# Designing a minibinder for a MerR-type protein

The target is a helix-turn-helix, MerR-type domain-containing protein from Bacillota, possibly represented here by a single domain. The site is mostly helical and mixes hydrophobic patches with polar and charged side chains.

Target sequence: MKEIFYKIGEVAEMLNIEQHTLRYLEHTLRLKIKRDERSDRLYTEADLETLRLIMKLKNENGLNTTAIRMALGNMEESSETALATQTSTASIDLSELGASIRKIAEQNDELLAQNKNLEQRIMELEQKMAKRDERREEKIDELIKIWRKEQDDRGKSWLSKLTGK

Starting binder, with three helices and 86 residues: SEIAAMRARLRRQLKRLKRLSRRAERLYRRIASGEDDDRIKLQILVVEVRLLSMKIKRNMRRLADYILANGLSPEVARQIYEAANN

All structures and binding outcomes here are computed, not measured. Each design mutates the working design, the best so far, and is compared with it.

## 1. K55R

Binder Lys55 rests against target Met75. What is the predicted effect of K55R on binding?

Result: None. Arginine keeps the same contact and charge, which probably makes the two interchangeable. Lys55 stays.

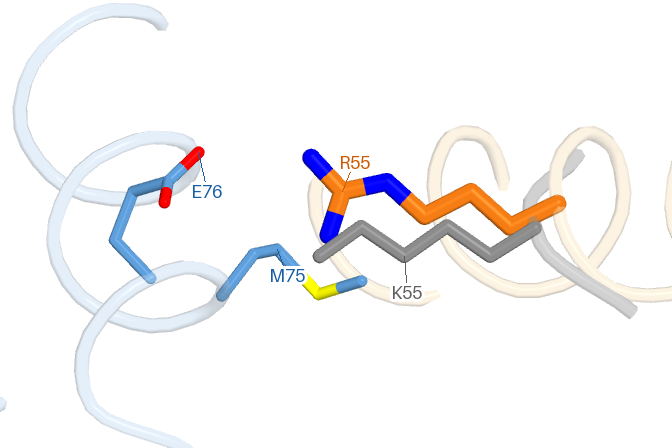
K55R near target Met75 and Glu76, with the old side chain gray, the new one orange and target residues blue. The close-ups each come from a single predicted structure, whose polar contacts are dashed; some don't hold up in repeat predictions, and the text doesn't count them.

## 2. L17I+K18R

In helix 1, binder Leu17 meets target Asn108, and Lys18 grazes target Leu112. Which way would predicted binding move with L17I+K18R?

Result: Downward. No reliable pose emerges, so contacts cannot explain the loss. Both mutations are dropped.

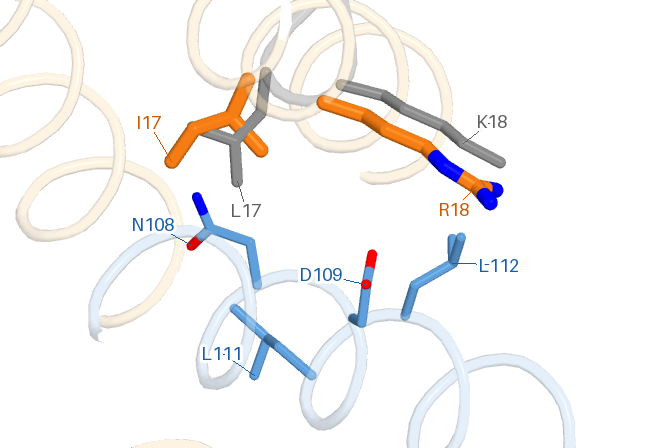
L17I+K18R with target Asn108, Asp109, Leu111 and Leu112.

## 3. I40Q+V47A

In helix 2, binder Ile40 touches target Asn64 and Ala67, while Val47 meets target Leu57, Ile68 and Ala71. Could I40Q+V47A cost some grip?

Result: No, the predicted grip tightens. Gln40 hydrogen-bonds to target Asn64, Ala47 makes only light contacts, and binder Arg50 gains a hydrogen bond to target Asn61. A polar partner for asparagine may help, as may less bulk at 47. Both mutations enter the working design.

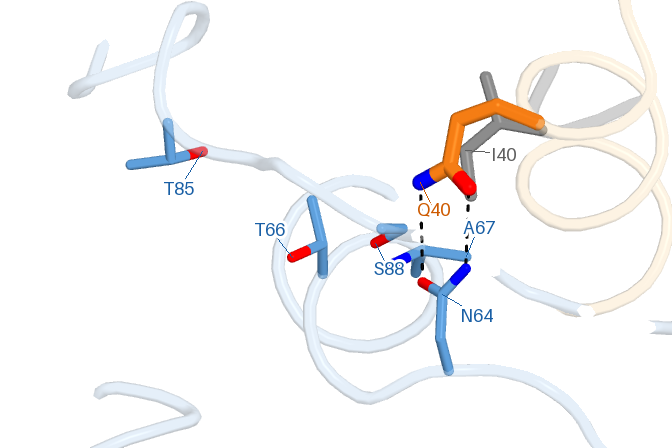
I40Q with target Asn64, Thr66 and Ala67.

## 4. A47Y+I80M

Binder Ala47 brushes the target pocket around Leu57, and Ile80 in helix 3 lies against target Ile122. Is it true that A47Y+I80M would impair recognition?

Result: True, predicted recognition suffers. Tyr47 presses on target Leu57, Met80 makes a backbone hydrogen bond with target Arg136, and the binder shifts. The ring may be too large for the pocket. Neither mutation is kept.

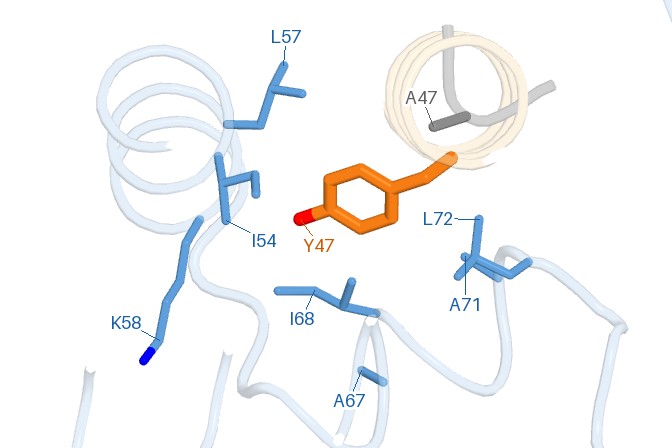
A47Y with target Leu57, Ala67, Ile68 and Ala71.

## 5. L52A+N70H

Binder Leu52 touches target Met75. Binder Asn70 meets target Met129 and makes a backbone hydrogen bond with Arg132. What verdict describes the expected effect of L52A+N70H?

Result: Decline. Ala52 has no lasting contact, and His70 keeps Met129 but loses the hydrogen bond. Either loss could matter, and the pair is discarded.

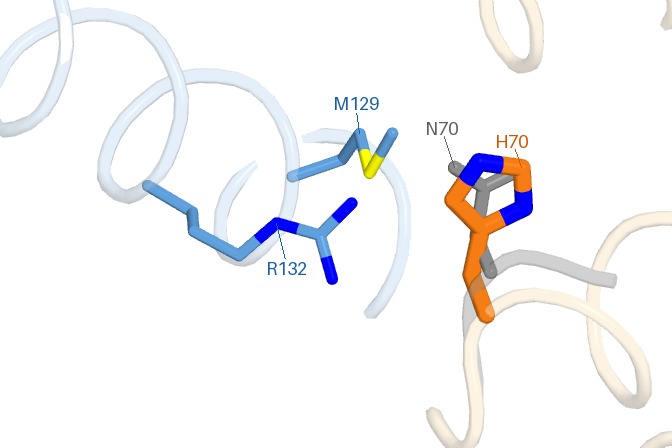
N70H with target Met129 and Arg132.

## 6. Y28S+I44N

Binder Tyr28 covers target Leu94, Gly98 and Ile101, and Ile44 sits on target Ala67 and Met70. Where would Y28S+I44N take predicted binding?

Result: Far downward. Ser28 hardly reaches its patch, while Asn44 puts a polar amide against nonpolar neighbors. Both probably sacrifice hydrophobic burial, and neither is kept.

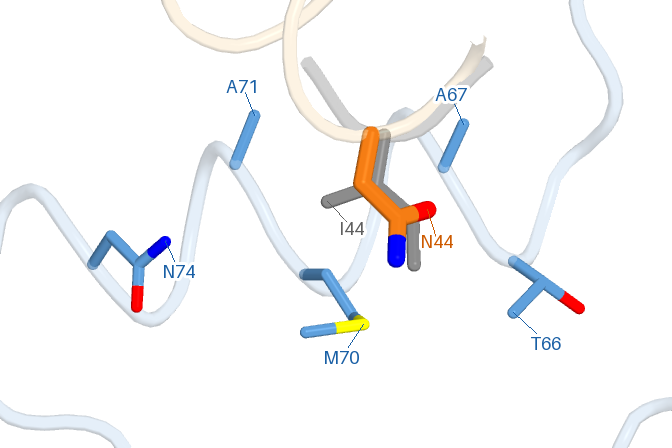
I44N with target Ala67, Met70 and Ala71.

## 7. I44V+A47K

Binder Ile44 contacts target Ala67 and Met70, with Ala47 one turn along, near target Leu57. Could I44V+A47K weaken the hold?

Result: Yes, the modelled hold loosens greatly. The binder moves, and neither new residue keeps a steady contact. A long, charged lysine probably suits the nonpolar pocket poorly, though valine's shorter reach may contribute. Both are dropped.

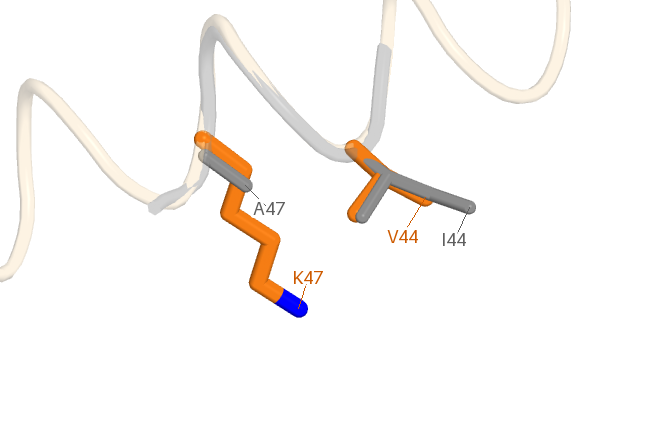
I44V+A47K, with the old binder overlaid on the new pose and no target residue near enough to draw.

## 8. L14M+V76A

Binder Leu14 nestles among target Leu111, Leu112 and Asn115, and Val76 touches target Arg121 and Leu125. True or false: L14M+V76A would impair recognition?

Result: True, recognition is predicted to weaken. Met14 keeps the leucines but loses Asn115, and Ala76 has no stable contact. Thinner packing along this target helix is a plausible cause. The working design stands.

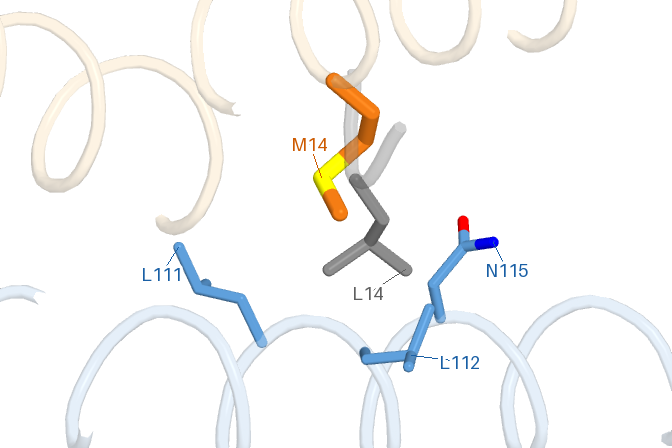
L14M with target Leu111, Leu112 and Asn115.

## 9. L17H+L51V

Binder Leu17 lies against target Asn108, and Leu51 reaches target Leu53, Ala71, Leu72 and Met75. How would one sum up the predicted effect of L17H+L51V?

Result: Decline, and a steep one. His17 gains a hydrogen bond to Asn108 and touches target Leu111, but Val51 loses Leu53 and Ala71. An underfilled hydrophobic pocket may outweigh the new bond, although histidine could share the blame. Neither is kept.

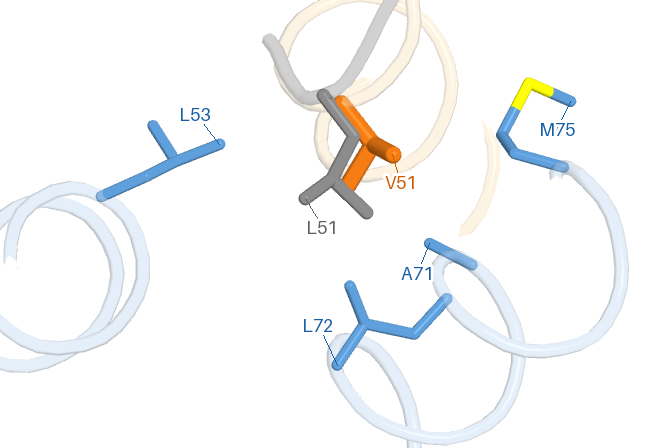
L51V with target Leu53, Ala71, Leu72 and Met75.

## 10. E48M

Binder Glu48 rests on target Ala71 and Asn74, hydrogen-bonding to the latter. If the working design acquires E48M, which way does predicted binding go?

Result: Upward. Met48 touches the same residues without the hydrogen bond. It probably covers this surface without the cost of stripping water from a charge. E48M joins the working design.

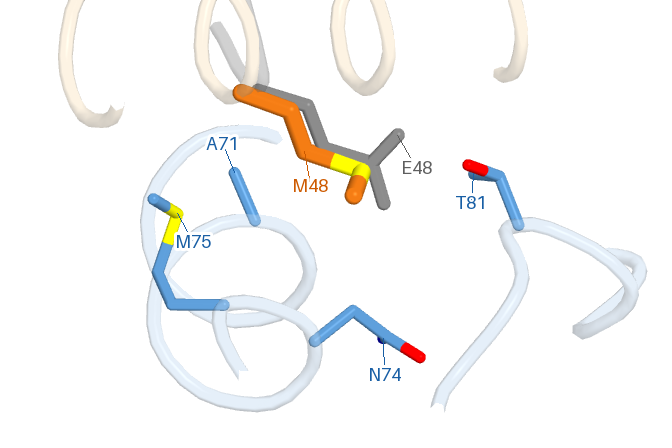
E48M with target Ala71, Asn74 and Met75.

## 11. V76L

Binder Val76 contacts target Arg121 and Leu125. Could V76L cost the binder some grip?

Result: No, the predicted grip stays about the same. Leu76 keeps Arg121 and trades Leu125 for Ile122, apparently an even exchange of hydrophobic contact. Val76 stays.

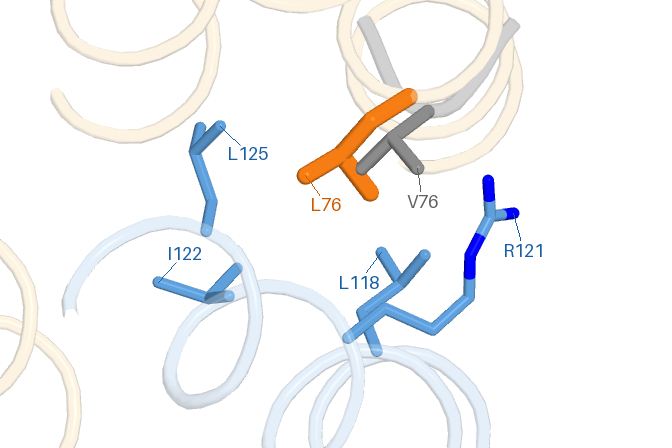
V76L with target Arg121, Ile122 and Leu125.

## 12. V49M+K55R

Binder Val49 only skims target Ile104 and Asn108, as Lys55 does target Met75. Is it true that V49M+K55R would impair recognition?

Result: Not true; predicted recognition improves. Met49 reaches across target Ile101 and Ile104, while Arg55 remains peripheral. Since K55R alone was neutral earlier, the longer hydrophobic side chain at 49 is the likelier cause. Both are carried forward.

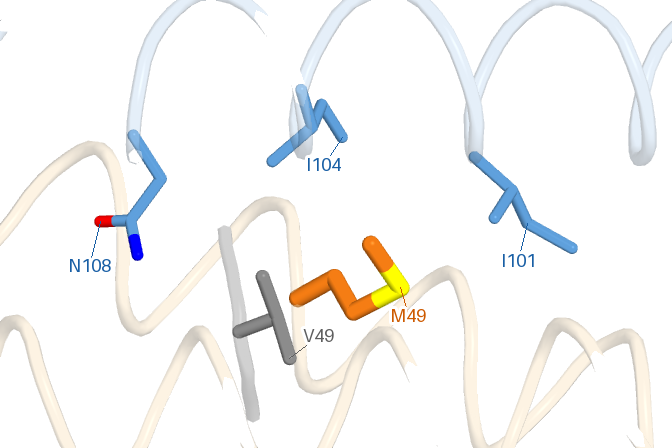
V49M with target Ile101, Ile104 and Asn108.

## 13. R11S

Binder Arg11 lightly touches target Leu112 and Asn115. What effect is expected from R11S?

Result: None. Serine makes similarly faint contacts, suggesting that this position contributes little. Arg11 stays.

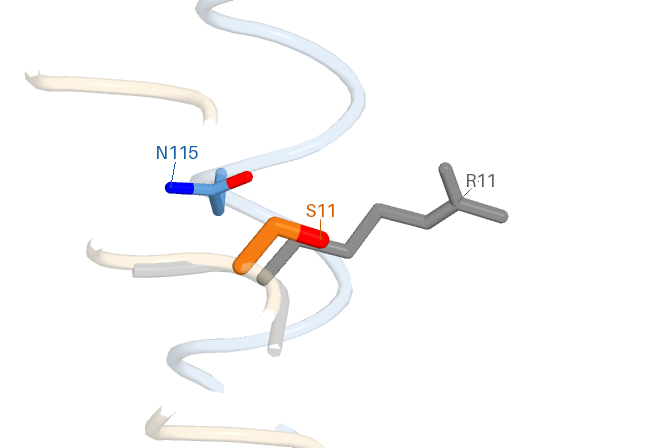
R11S with target Asn115.

## 14. R39M+I44V

Binder Arg39 hydrogen-bonds to the backbone of target Ile92 and leans on Ile92 and Leu94. Binder Ile44 covers target Ala67 and Met70. Where would R39M+I44V send predicted binding?

Result: Sharply downward. Met39 retains only Leu94, its side chain unable to donate the hydrogen bond, and Val44 leaves its patch for target Leu83. Both changes may loosen this end of helix 2, and both are dropped.

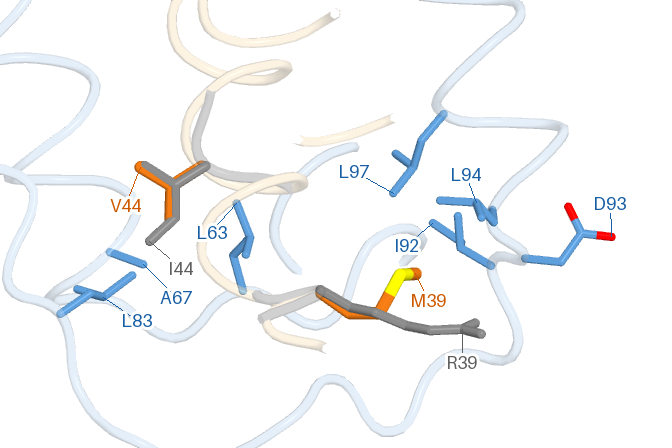
R39M+I44V with target Ala67, Leu83, Ile92 and Leu94.

## 15. I3V+S21Q

Binder Ile3 meets target Ile122, and Ser21 grazes target Ile101 and Ala105. Could I3V+S21Q loosen the grip?

Result: Yes, the modelled grip slackens. Val3 keeps Ile122 and Gln21 presses on Ala105, while binder Ser1 and Arg7 lose hydrogen bonds to the target. The larger glutamine may nudge helix 1 out of place. Neither is kept.

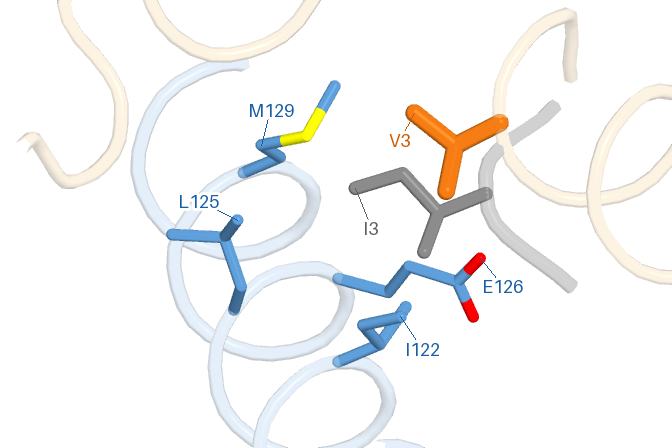
I3V with target Ile122, Leu125 and Glu126.

## 16. I3V+L52Q

Binder Ile3 rests on target Ile122, and Leu52 now just brushes target Met75. True or false: I3V+L52Q would impair recognition?

Result: False; predicted recognition holds steady. Val3 retains its contact, and Gln52 makes no persistent one. Both positions seem tolerant, which casts suspicion on S21Q in design 15 and, less directly, N70H in design 5. The working design is unchanged.

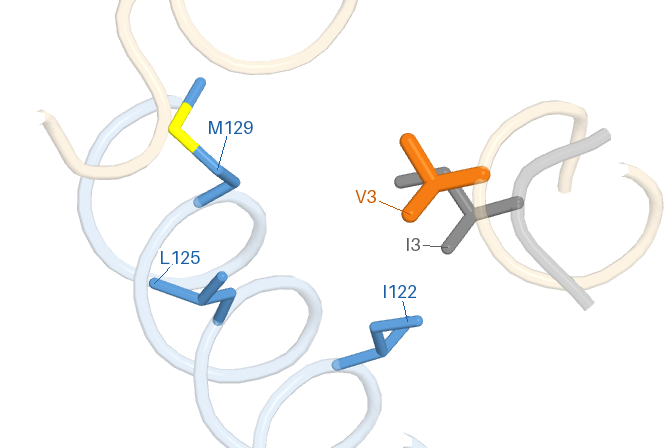
I3V with target Ile122, Leu125 and Met129.

## 17. R50K+R55S

Binder Arg50 lies against target Leu53, hydrogen-bonds to Asn61 and Ser100, and forms a salt bridge with Glu96. Binder Arg55 skims target Met75. What word fits the predicted effect of R50K+R55S?

Result: Decline, by a wide margin. Lys50 keeps only Leu53, and Ser55 has no steady contact. Lysine probably cannot bridge the polar partners that arginine's broad guanidinium group reaches, though R55S is not tested separately. Both are dropped.

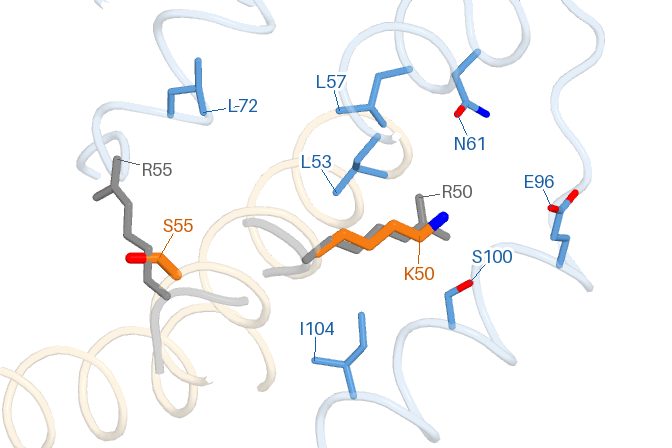
R50K+R55S with target Leu53, Asn61, Glu96 and Ser100.

## 18. M48E

Binder Met48 sits on target Ala71 and Asn74. Which way would predicted binding move with M48E?

Result: Far downward. Glu48 touches both and adds target Met75, so lost packing does not explain the fall. As in design 10, a partly buried charge seems costly here. Met48 stays.

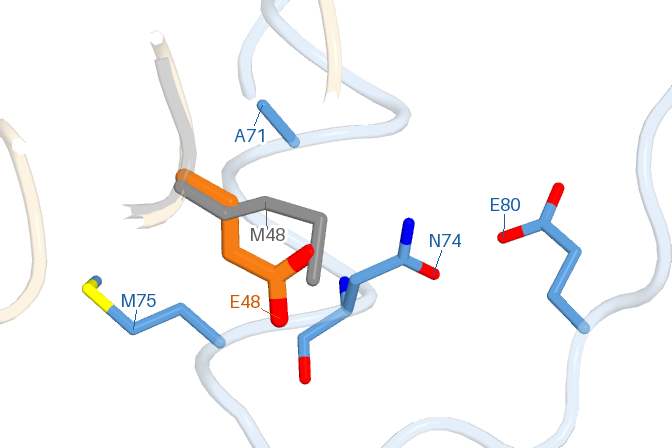
M48E with target Ala71, Asn74, Met75 and Glu80.

## The best design

Design 12, carrying I40Q+V47A+E48M+V49M+K55R, is the best overall. It is predicted to bind far better than the starting binder, with a confidently modelled interface.

Final sequence: SEIAAMRARLRRQLKRLKRLSRRAERLYRRIASGEDDDRQKLQILVAMMRLLSMRIKRNMRRLADYILANGLSPEVARQIYEAANN

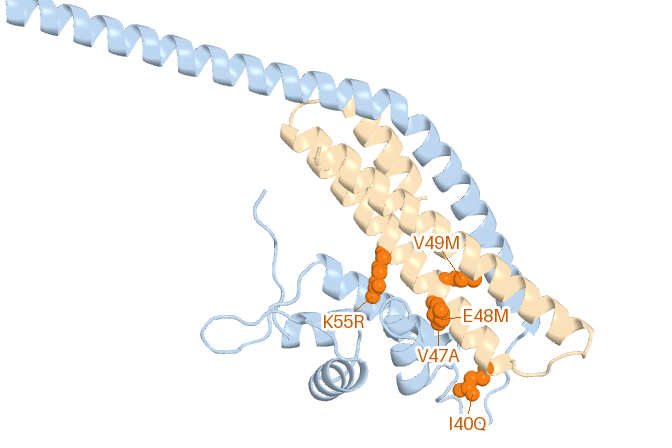
The final complex, with the target pale blue, the binder pale orange and side chains that differ from the start as orange spheres.

## What does this target want from a binder?

The predictions favor a helix 2 whose hydrophobic side chains match the space available. The clearest case is methionine rather than glutamate at binder position 48, over target Ala71 and Asn74. Met49 appears to suit target Ile101 and Ile104.

Paired mutations give less certain support to Ile44 on target Ala67 and Met70, Leu51 in the pocket by target Leu53, and a small Ala47, introduced alongside polar Gln40. Arginine is favored at binder positions 39 and 50, where it reaches the target's Ile92 backbone and its Asn61, Glu96 and Ser100, respectively.

Outside helix 2, the models favor keeping binder Leu14, Leu17 and Tyr28, with valine or leucine at 76. Positions 3, 11 and 52 tolerate the neutral substitutions described, and 55 accepts lysine or arginine. The predictions argue against glutamate at 48, bulk or charge at 47, and smaller or more polar replacements at 28, 44 and 51.